The binder covered a largely helical surface of 7,8-dihydroneopterin aldolase from Opitutaceae, where alanines and a valine lay among charged side chains, next to a proline-containing loop. The binder, a 93-residue minibinder, met this surface with its second and third helices. Every structure and every effect on binding described here came from computation, and none from an experiment.

Target sequence: MSTDSITLSRMRFHSCHGALPEEKTRPQPWEVTVTLELPLDEAGRTDDLEKTIDYRRIHEAARAVMEGPPVNLVETLACRIAEDLLRAFAQVRAVSVDVTKLKPPVDFDFDGLKARVRRERK

Starting binder sequence: MSRRELILEAIRILRKMLIMLDKNAPELEMVVTFGAAYRLMKKAKYNPEKLSALWELIREMNATDDPGEKERIKQEAKALIREMIRDLKRMAN

Co-folded model of the target and the binder:
Amino acid sequence: MSTDSITLSRMRFHSCHGALPEEKTRPQPWEVTVTLELPLDEAGRTDDLEKTIDYRRIHEAARAVMEGPPVNLVETLACRIAEDLLRAFAQVRAVSVDVTKLKPPVDFDFDGLKARVRRERK
Amino acid sequence: MSRRELILEAIRILRKMLIMLDKNAPELEMVVTFGAAYRLMKKAKYNPEKLSALWELIREMNATDDPGEKERIKQEAKALIREMIRDLKRMAN
């Protein structure tokens, strides 16, 4: 089974998400990483743009969710991006999405809260 | 952009979405186009509850496989879009 993939690493957004009311109105920093699992052998052999996925479409999908209406959970953001991308690209076998809330509104020192989800084509 | 210009551009995009719904545009294109309208309407301080409601209708429509239910949700989204256009026209005056 092929493990080929394309990754768009650490896309950065400033967006309003979270369970607290102030989080829904005050932008905070986020990072999103998307990995699409698909065969890359034909694209690699032919050097043909039409045999791969336009990474700009990956960013647009992430942006629509990340810059869209506020949600409560990091998990919701990750699930929505993954499901949207799996539906959009029939050649993709699986989508993995990491969403990191870099500065949660808490008093302790850590590098943020990350949710990782993976969705497979059935 | 002035607030009026944001509103007029948002109306243009919402009208485009009505056409896209009638033509069964690809799901990702609906999501991306909503994102553009959302950013303008948020800046114009449009009703956030209606913005969220339209977003959830689009997501529900995309997640629904049954053609009859998908059509019902599509008509509900179109009705809300038309209501939002009327609201925005009043805000532009």

Each step made one substitution in the parent sequence, meaning the best design up to that point.

## Step 1: Gly35 to Leu

When Gly35 to Leu was assessed, the variant was predicted to bind less strongly than the parent sequence. Gly35, in the second helix, had no lasting contact, whereas leucine lay against target Arg63 and Glu67. However, binder Tyr38 and Arg39 stopped packing against Glu67, and binder Trp55 lost target Val65. The added bulk may have displaced as much as it supplied.

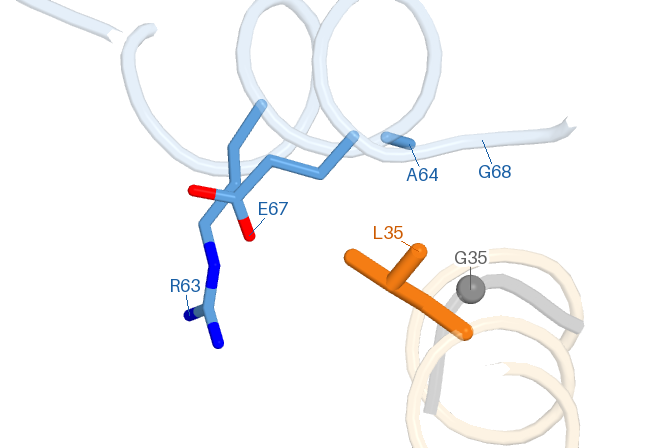
Gly35 to Leu, with the old residue gray, the new one orange, and target Arg63, Ala64, Glu67 and Gly68 blue. Dashes in these pictures mark polar contacts in a single prediction; some don't hold up in repeat predictions, and the text doesn't count them.

## Step 2: Asn62 to Tyr

Predicted binding by the Asn62 to Tyr variant trailed that of the parent sequence. The third-helix asparagine had only grazed target Arg87, and the larger tyrosine found no steady partner. Binder Trp55 again lost target Val65, and binder Glu27 came near the like charge of target Asp84.

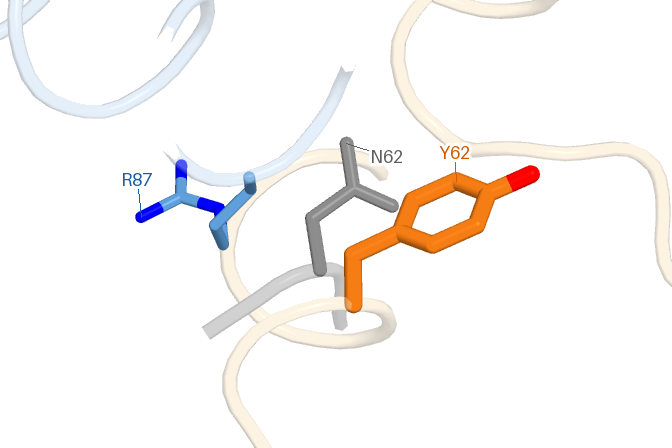
Asn62 to Tyr, shown with target Arg87.

## Step 3: Leu28 to Pro

Leu28 to Pro pushed predicted binding sharply downward. The leucine had rested on target Ala61 and Ala88, and with proline the complex could not be modelled with confidence. Proline lacks both leucine's reach and a backbone amide hydrogen, so it may have disturbed the second helix as well as the nonpolar contact.

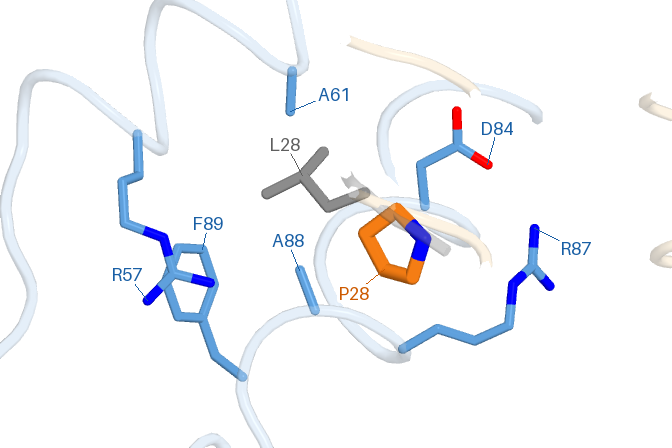
Leu28 to Pro, shown with target Arg57, Ala61, Asp84, Arg87, Ala88 and Phe89.

## Step 4: Arg59 to Asp

Under Arg59 to Asp, computed binding was much worse. This third-helix arginine had formed a salt bridge with target Asp84 and packed along target Arg80, despite the positive charges of Arg80 and nearby Arg87. Aspartate paired with Arg80 instead, but lost the packing and put a negative charge beside Asp84. The Asp84 pairing and the long side chain were probably worth more than the new bridge.

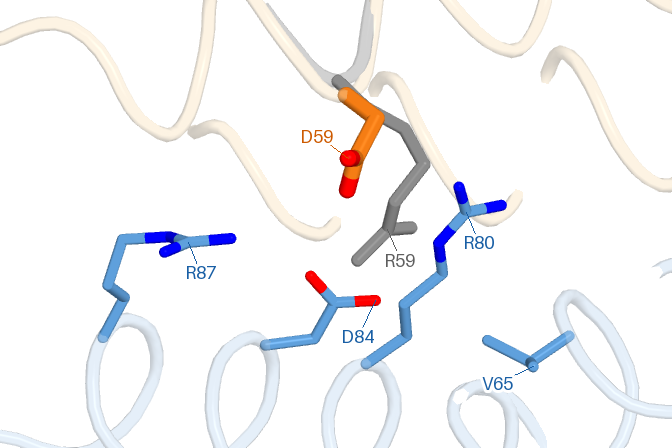
Arg59 to Asp, shown with target Val65, Arg80, Asp84 and Arg87.

## Step 5: Tyr38 to Arg

Tyr38 to Arg greatly weakened predicted binding. From the second helix, the tyrosine had covered target Glu67, Gly68 and Pro69, where the helix gave way to a loop. Arginine yielded no reliable model of the complex. A flat ring plausibly suited the exposed glycine and proline better than a flexible, charged chain.

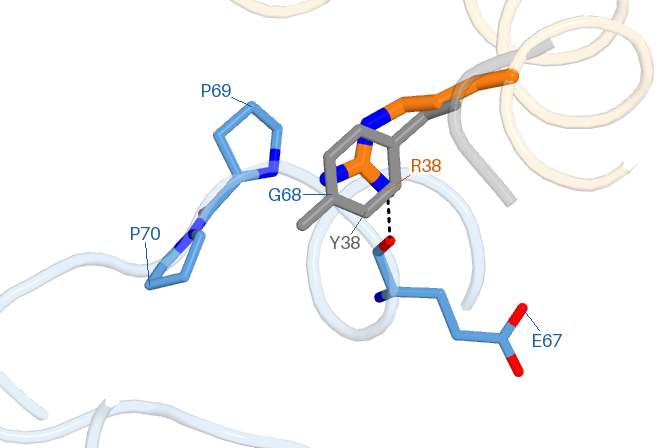
Tyr38 to Arg, shown with target Glu67, Gly68, Pro69 and Pro70.

## Step 6: Leu28 to Tyr

The Leu28 to Tyr variant was expected to bind far less strongly than the parent sequence. Tyrosine kept the contacts with target Ala61 and Ala88, packed against target Arg57 and hydrogen-bonded to its backbone. These gains did not explain the decline. Together with the proline result, it suggested a site suited to leucine's particular size and shape.

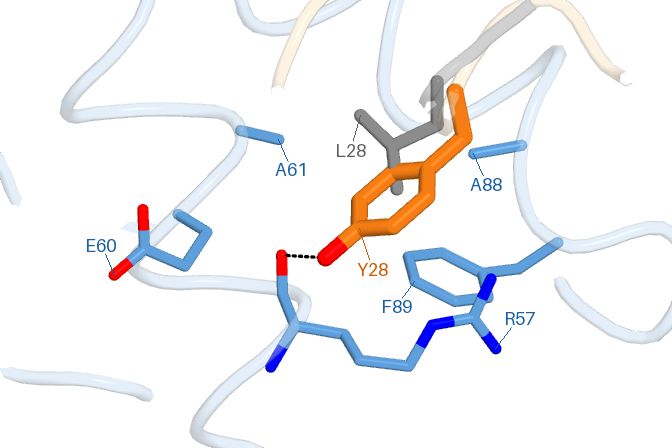
Leu28 to Tyr, shown with target Arg57, Glu60, Ala61, Ala88 and Phe89.

## Step 7: Arg39 to His

Modelled binding by the Arg39 to His variant fell far behind that of the parent sequence. The second-helix arginine had packed against target Arg63 and Glu67, forming a salt bridge with the glutamate while tolerating the like charge of Arg63. Histidine held none of these contacts, probably because it is shorter and mostly uncharged.

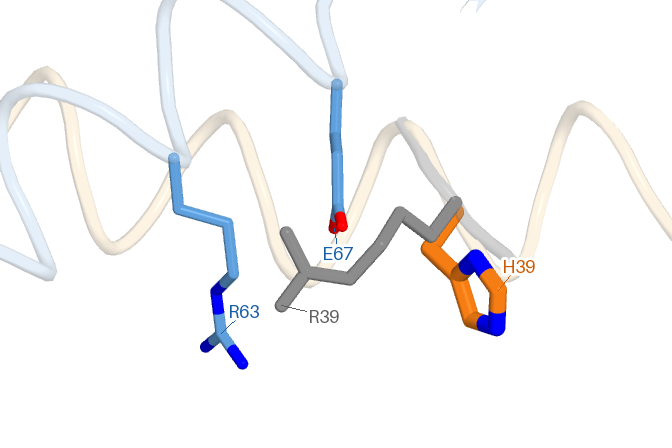
Arg39 to His, shown with target Arg63 and Glu67.

## Step 8: Phe34 to Met

Phe34 to Met moved predicted binding downward. The phenylalanine, a helical turn from binder Tyr38, had lain against target Pro69, and methionine made no stable contact. Aromatic faces pack well on proline rings, an arrangement that a flexible nonpolar chain apparently could not reproduce.

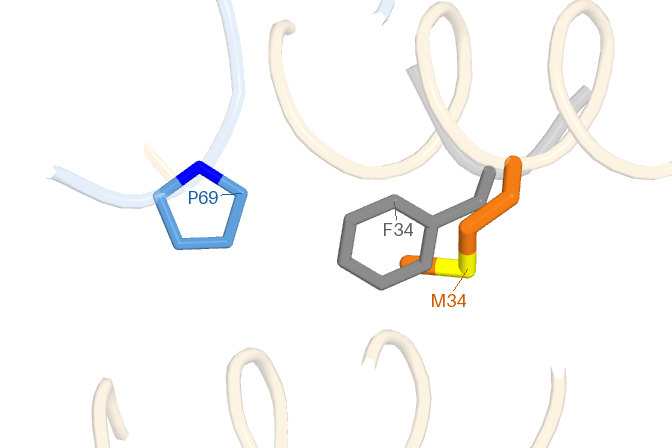
Phe34 to Met, shown with target Pro69.

## Step 9: Glu29 to Val

With Glu29 to Val, computed binding was worse. The second-helix glutamate had only brushed target Arg57, and valine had no persistent contact. So small a contact change explained little, although a lost long-range attraction or valine's poorer fit in helices could have contributed.

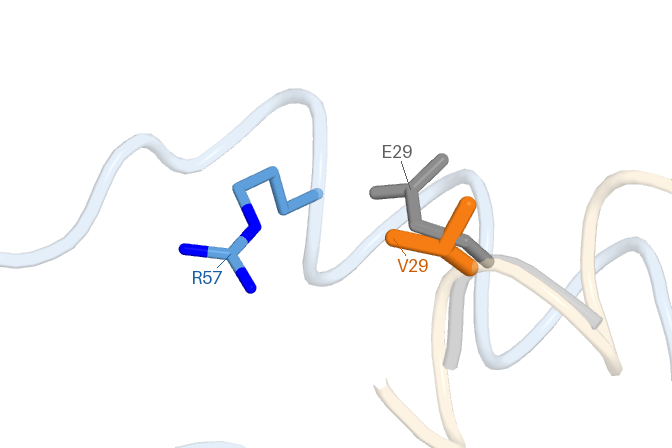
Glu29 to Val, shown with target Arg57.

## Step 10: Glu27 to Leu

Glu27 to Leu weakened predicted binding by a wide margin. The glutamate, in the second helix, had formed a salt bridge with target Arg87, which leucine replaced with packing alone. Binder Arg59 also no longer lay close to Arg87. A bulky nonpolar group may have been a poor match for this charged patch.

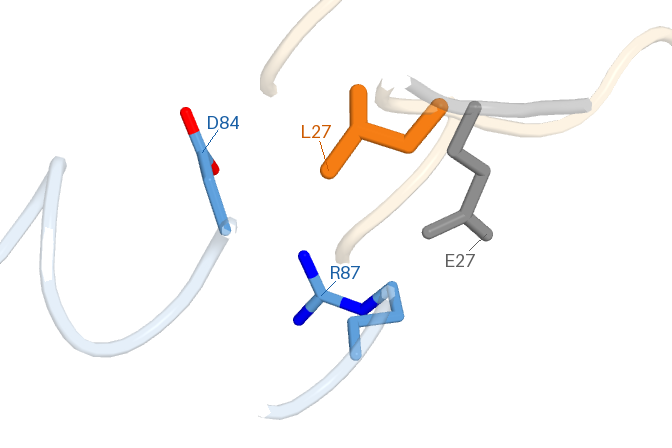
Glu27 to Leu, shown with target Asp84 and Arg87.

## Step 11: Arg59 to Leu

The Arg59 to Leu variant was predicted to bind much less strongly than the parent sequence. Leucine still packed against target Arg80 and removed the like-charge encounters, but it could not pair with target Asp84. Both replacements at this position had lost that salt bridge, which pointed to it as the arginine's main contribution.

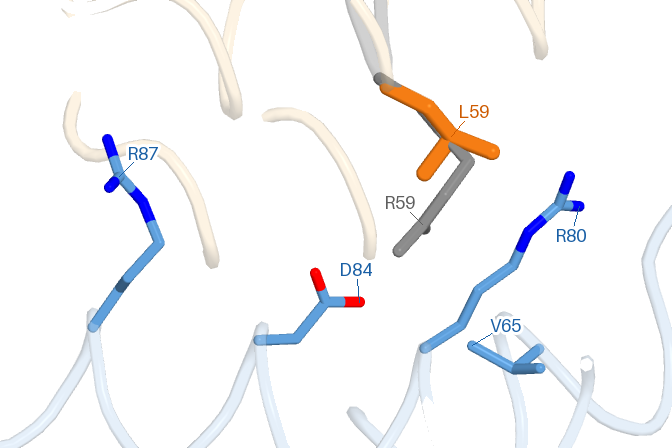
Arg59 to Leu, shown with target Val65, Arg80, Asp84 and Arg87.

## Step 12: Val31 to Asn

Predicted binding by the Val31 to Asn variant surpassed that of the parent sequence. Both side chains made only glancing contact from the second helix with target Ala64 and Asp84. Elsewhere, binder Leu28 lost target Ala88, binder Arg39 stopped packing against target Glu67, and binder Glu27 approached Asp84. These shifts did not account for the gain, though a polar amide may have been more comfortable beside the aspartate. Asn31 was carried forward.

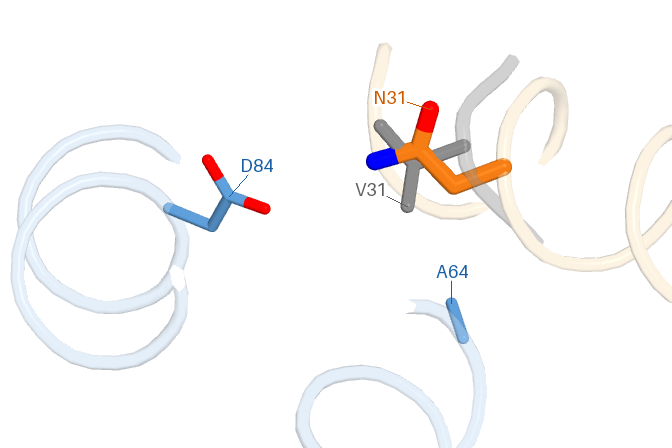
Val31 to Asn, shown with target Ala64 and Asp84.

## Step 13: Asp65 to Glu

Asp65 to Glu left predicted binding about where it was. Neither residue made steady contact with the target from this binder loop, and the charge was conserved. The parent sequence kept Asp65.

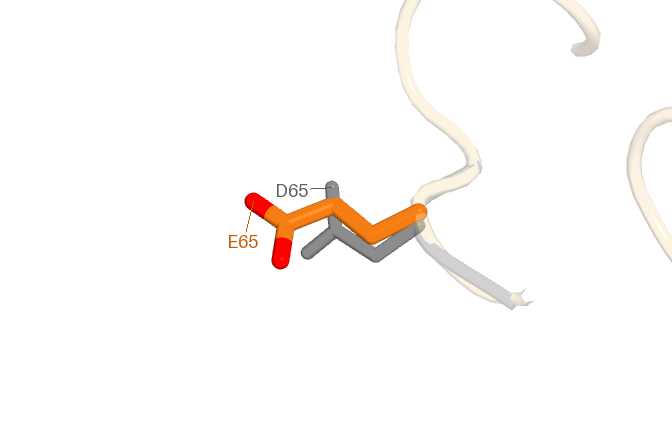
Asp65 to Glu, with no target residue near enough to be drawn.

## Step 14: Phe34 to Leu

Under Phe34 to Leu, modelled binding was far worse. Like methionine, leucine failed to hold target Pro69, and a new contact between binder Trp55 and target Gly68 did not compensate. The two results suggested that this position needed the ring as well as nonpolar character.

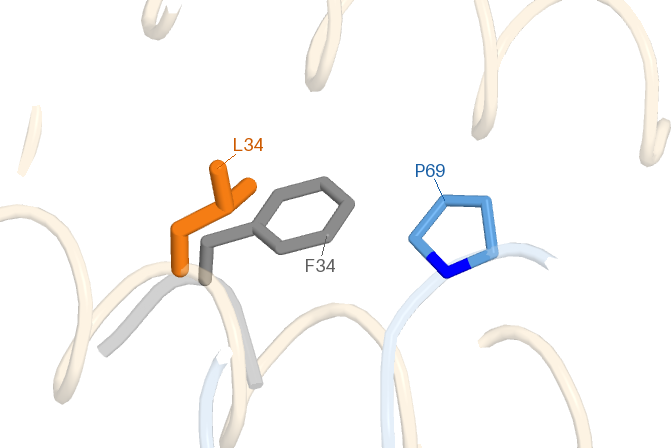
Phe34 to Leu, shown with target Pro69.

## Step 15: Glu27 to Ser

Glu27 to Ser strengthened predicted binding. Serine gave up the salt bridge to target Arg87 but still packed against it, and removed the negative charge near target Asp84. Binder Asn62 gained packing and a backbone hydrogen bond with Arg87, binder Leu28 regained target Ala88, and binder Arg59 was no longer close to Arg87.

Leucine had also removed the charge, albeit before Asn31 was present, so neutrality alone was an unlikely explanation. Serine's small size may have let its neighbors settle against the target. Ser27 was carried forward.

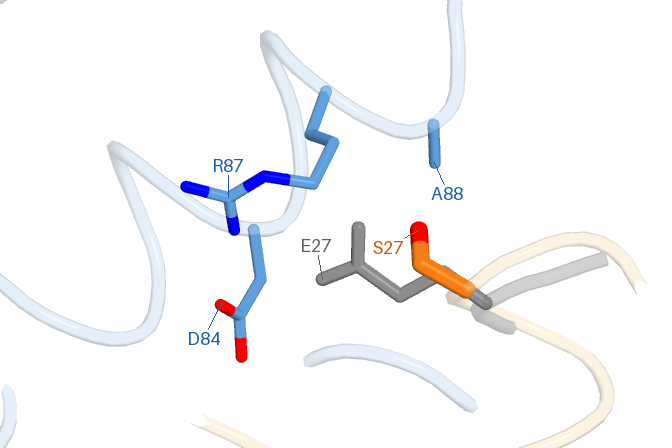
Glu27 to Ser, shown with target Asp84, Arg87 and Ala88.

## Step 16: Gly35 to Leu

Assessed with Ser27 and Asn31 in place, the Gly35 to Leu variant was predicted to bind about as strongly as the parent sequence. Leucine again added contacts with target Arg63 and Glu67 and cost binder Tyr38 its contact with Glu67, but this time binder Trp55 kept target Val65. The price of the extra bulk seemed to depend on the surrounding sequence. Gly35 was retained.

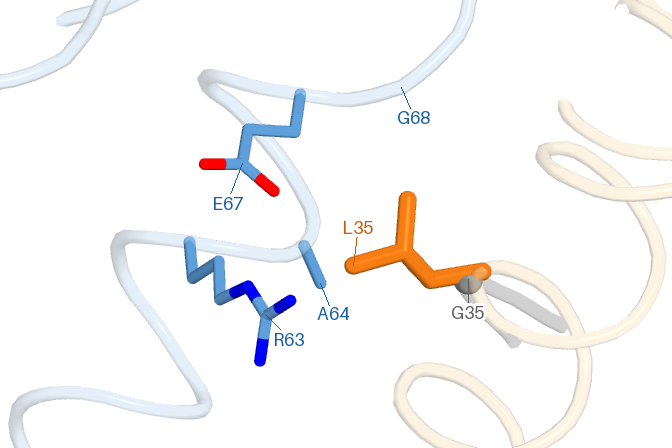
Gly35 to Leu, shown with target Arg63, Ala64, Glu67 and Gly68.

## The final design

The best design combined Val31 to Asn with Glu27 to Ser. Its interface was modelled with confidence, and its predicted binding was far better than that of the starting binder.

Final binder sequence: MSRRELILEAIRILRKMLIMLDKNAPSLEMNVTFGAAYRLMKKAKYNPEKLSALWELIREMNATDDPGEKERIKQEAKALIREMIRDLKRMAN

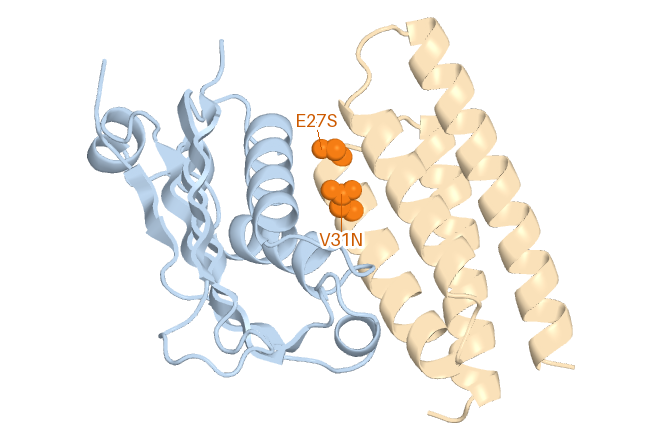
The final complex, with the target pale blue, the binder pale orange and the side chains that differ from the start as orange spheres.

## What the target wanted

The predictions favored aromatic rings at binder positions 34 and 38, against target Pro69 and the stretch leading into it. They favored leucine at 28, over target Ala61 and Ala88, and arginine at 59, paired with target Asp84. Binder Val32 on target Glu60, Trp55 on target Ala64, Val65 and Pro69, and Glu56 paired with target Arg80 also formed part of the final interface, but were never varied.

Near target Asp84 and Arg87, the predictions preferred compact polar residues: Ser27, Asn31 and Asn62 of the binder. Arginine was preferred to histidine at binder position 39, although its salt bridge to target Glu67 was absent from the final model.

The predictions argued against proline or tyrosine at binder position 28, leucine at 27, valine at 29, tyrosine at 62, and giving up either ring at 34 and 38 or the positive charge at 59. Leucine at 35 added contacts without any computed benefit.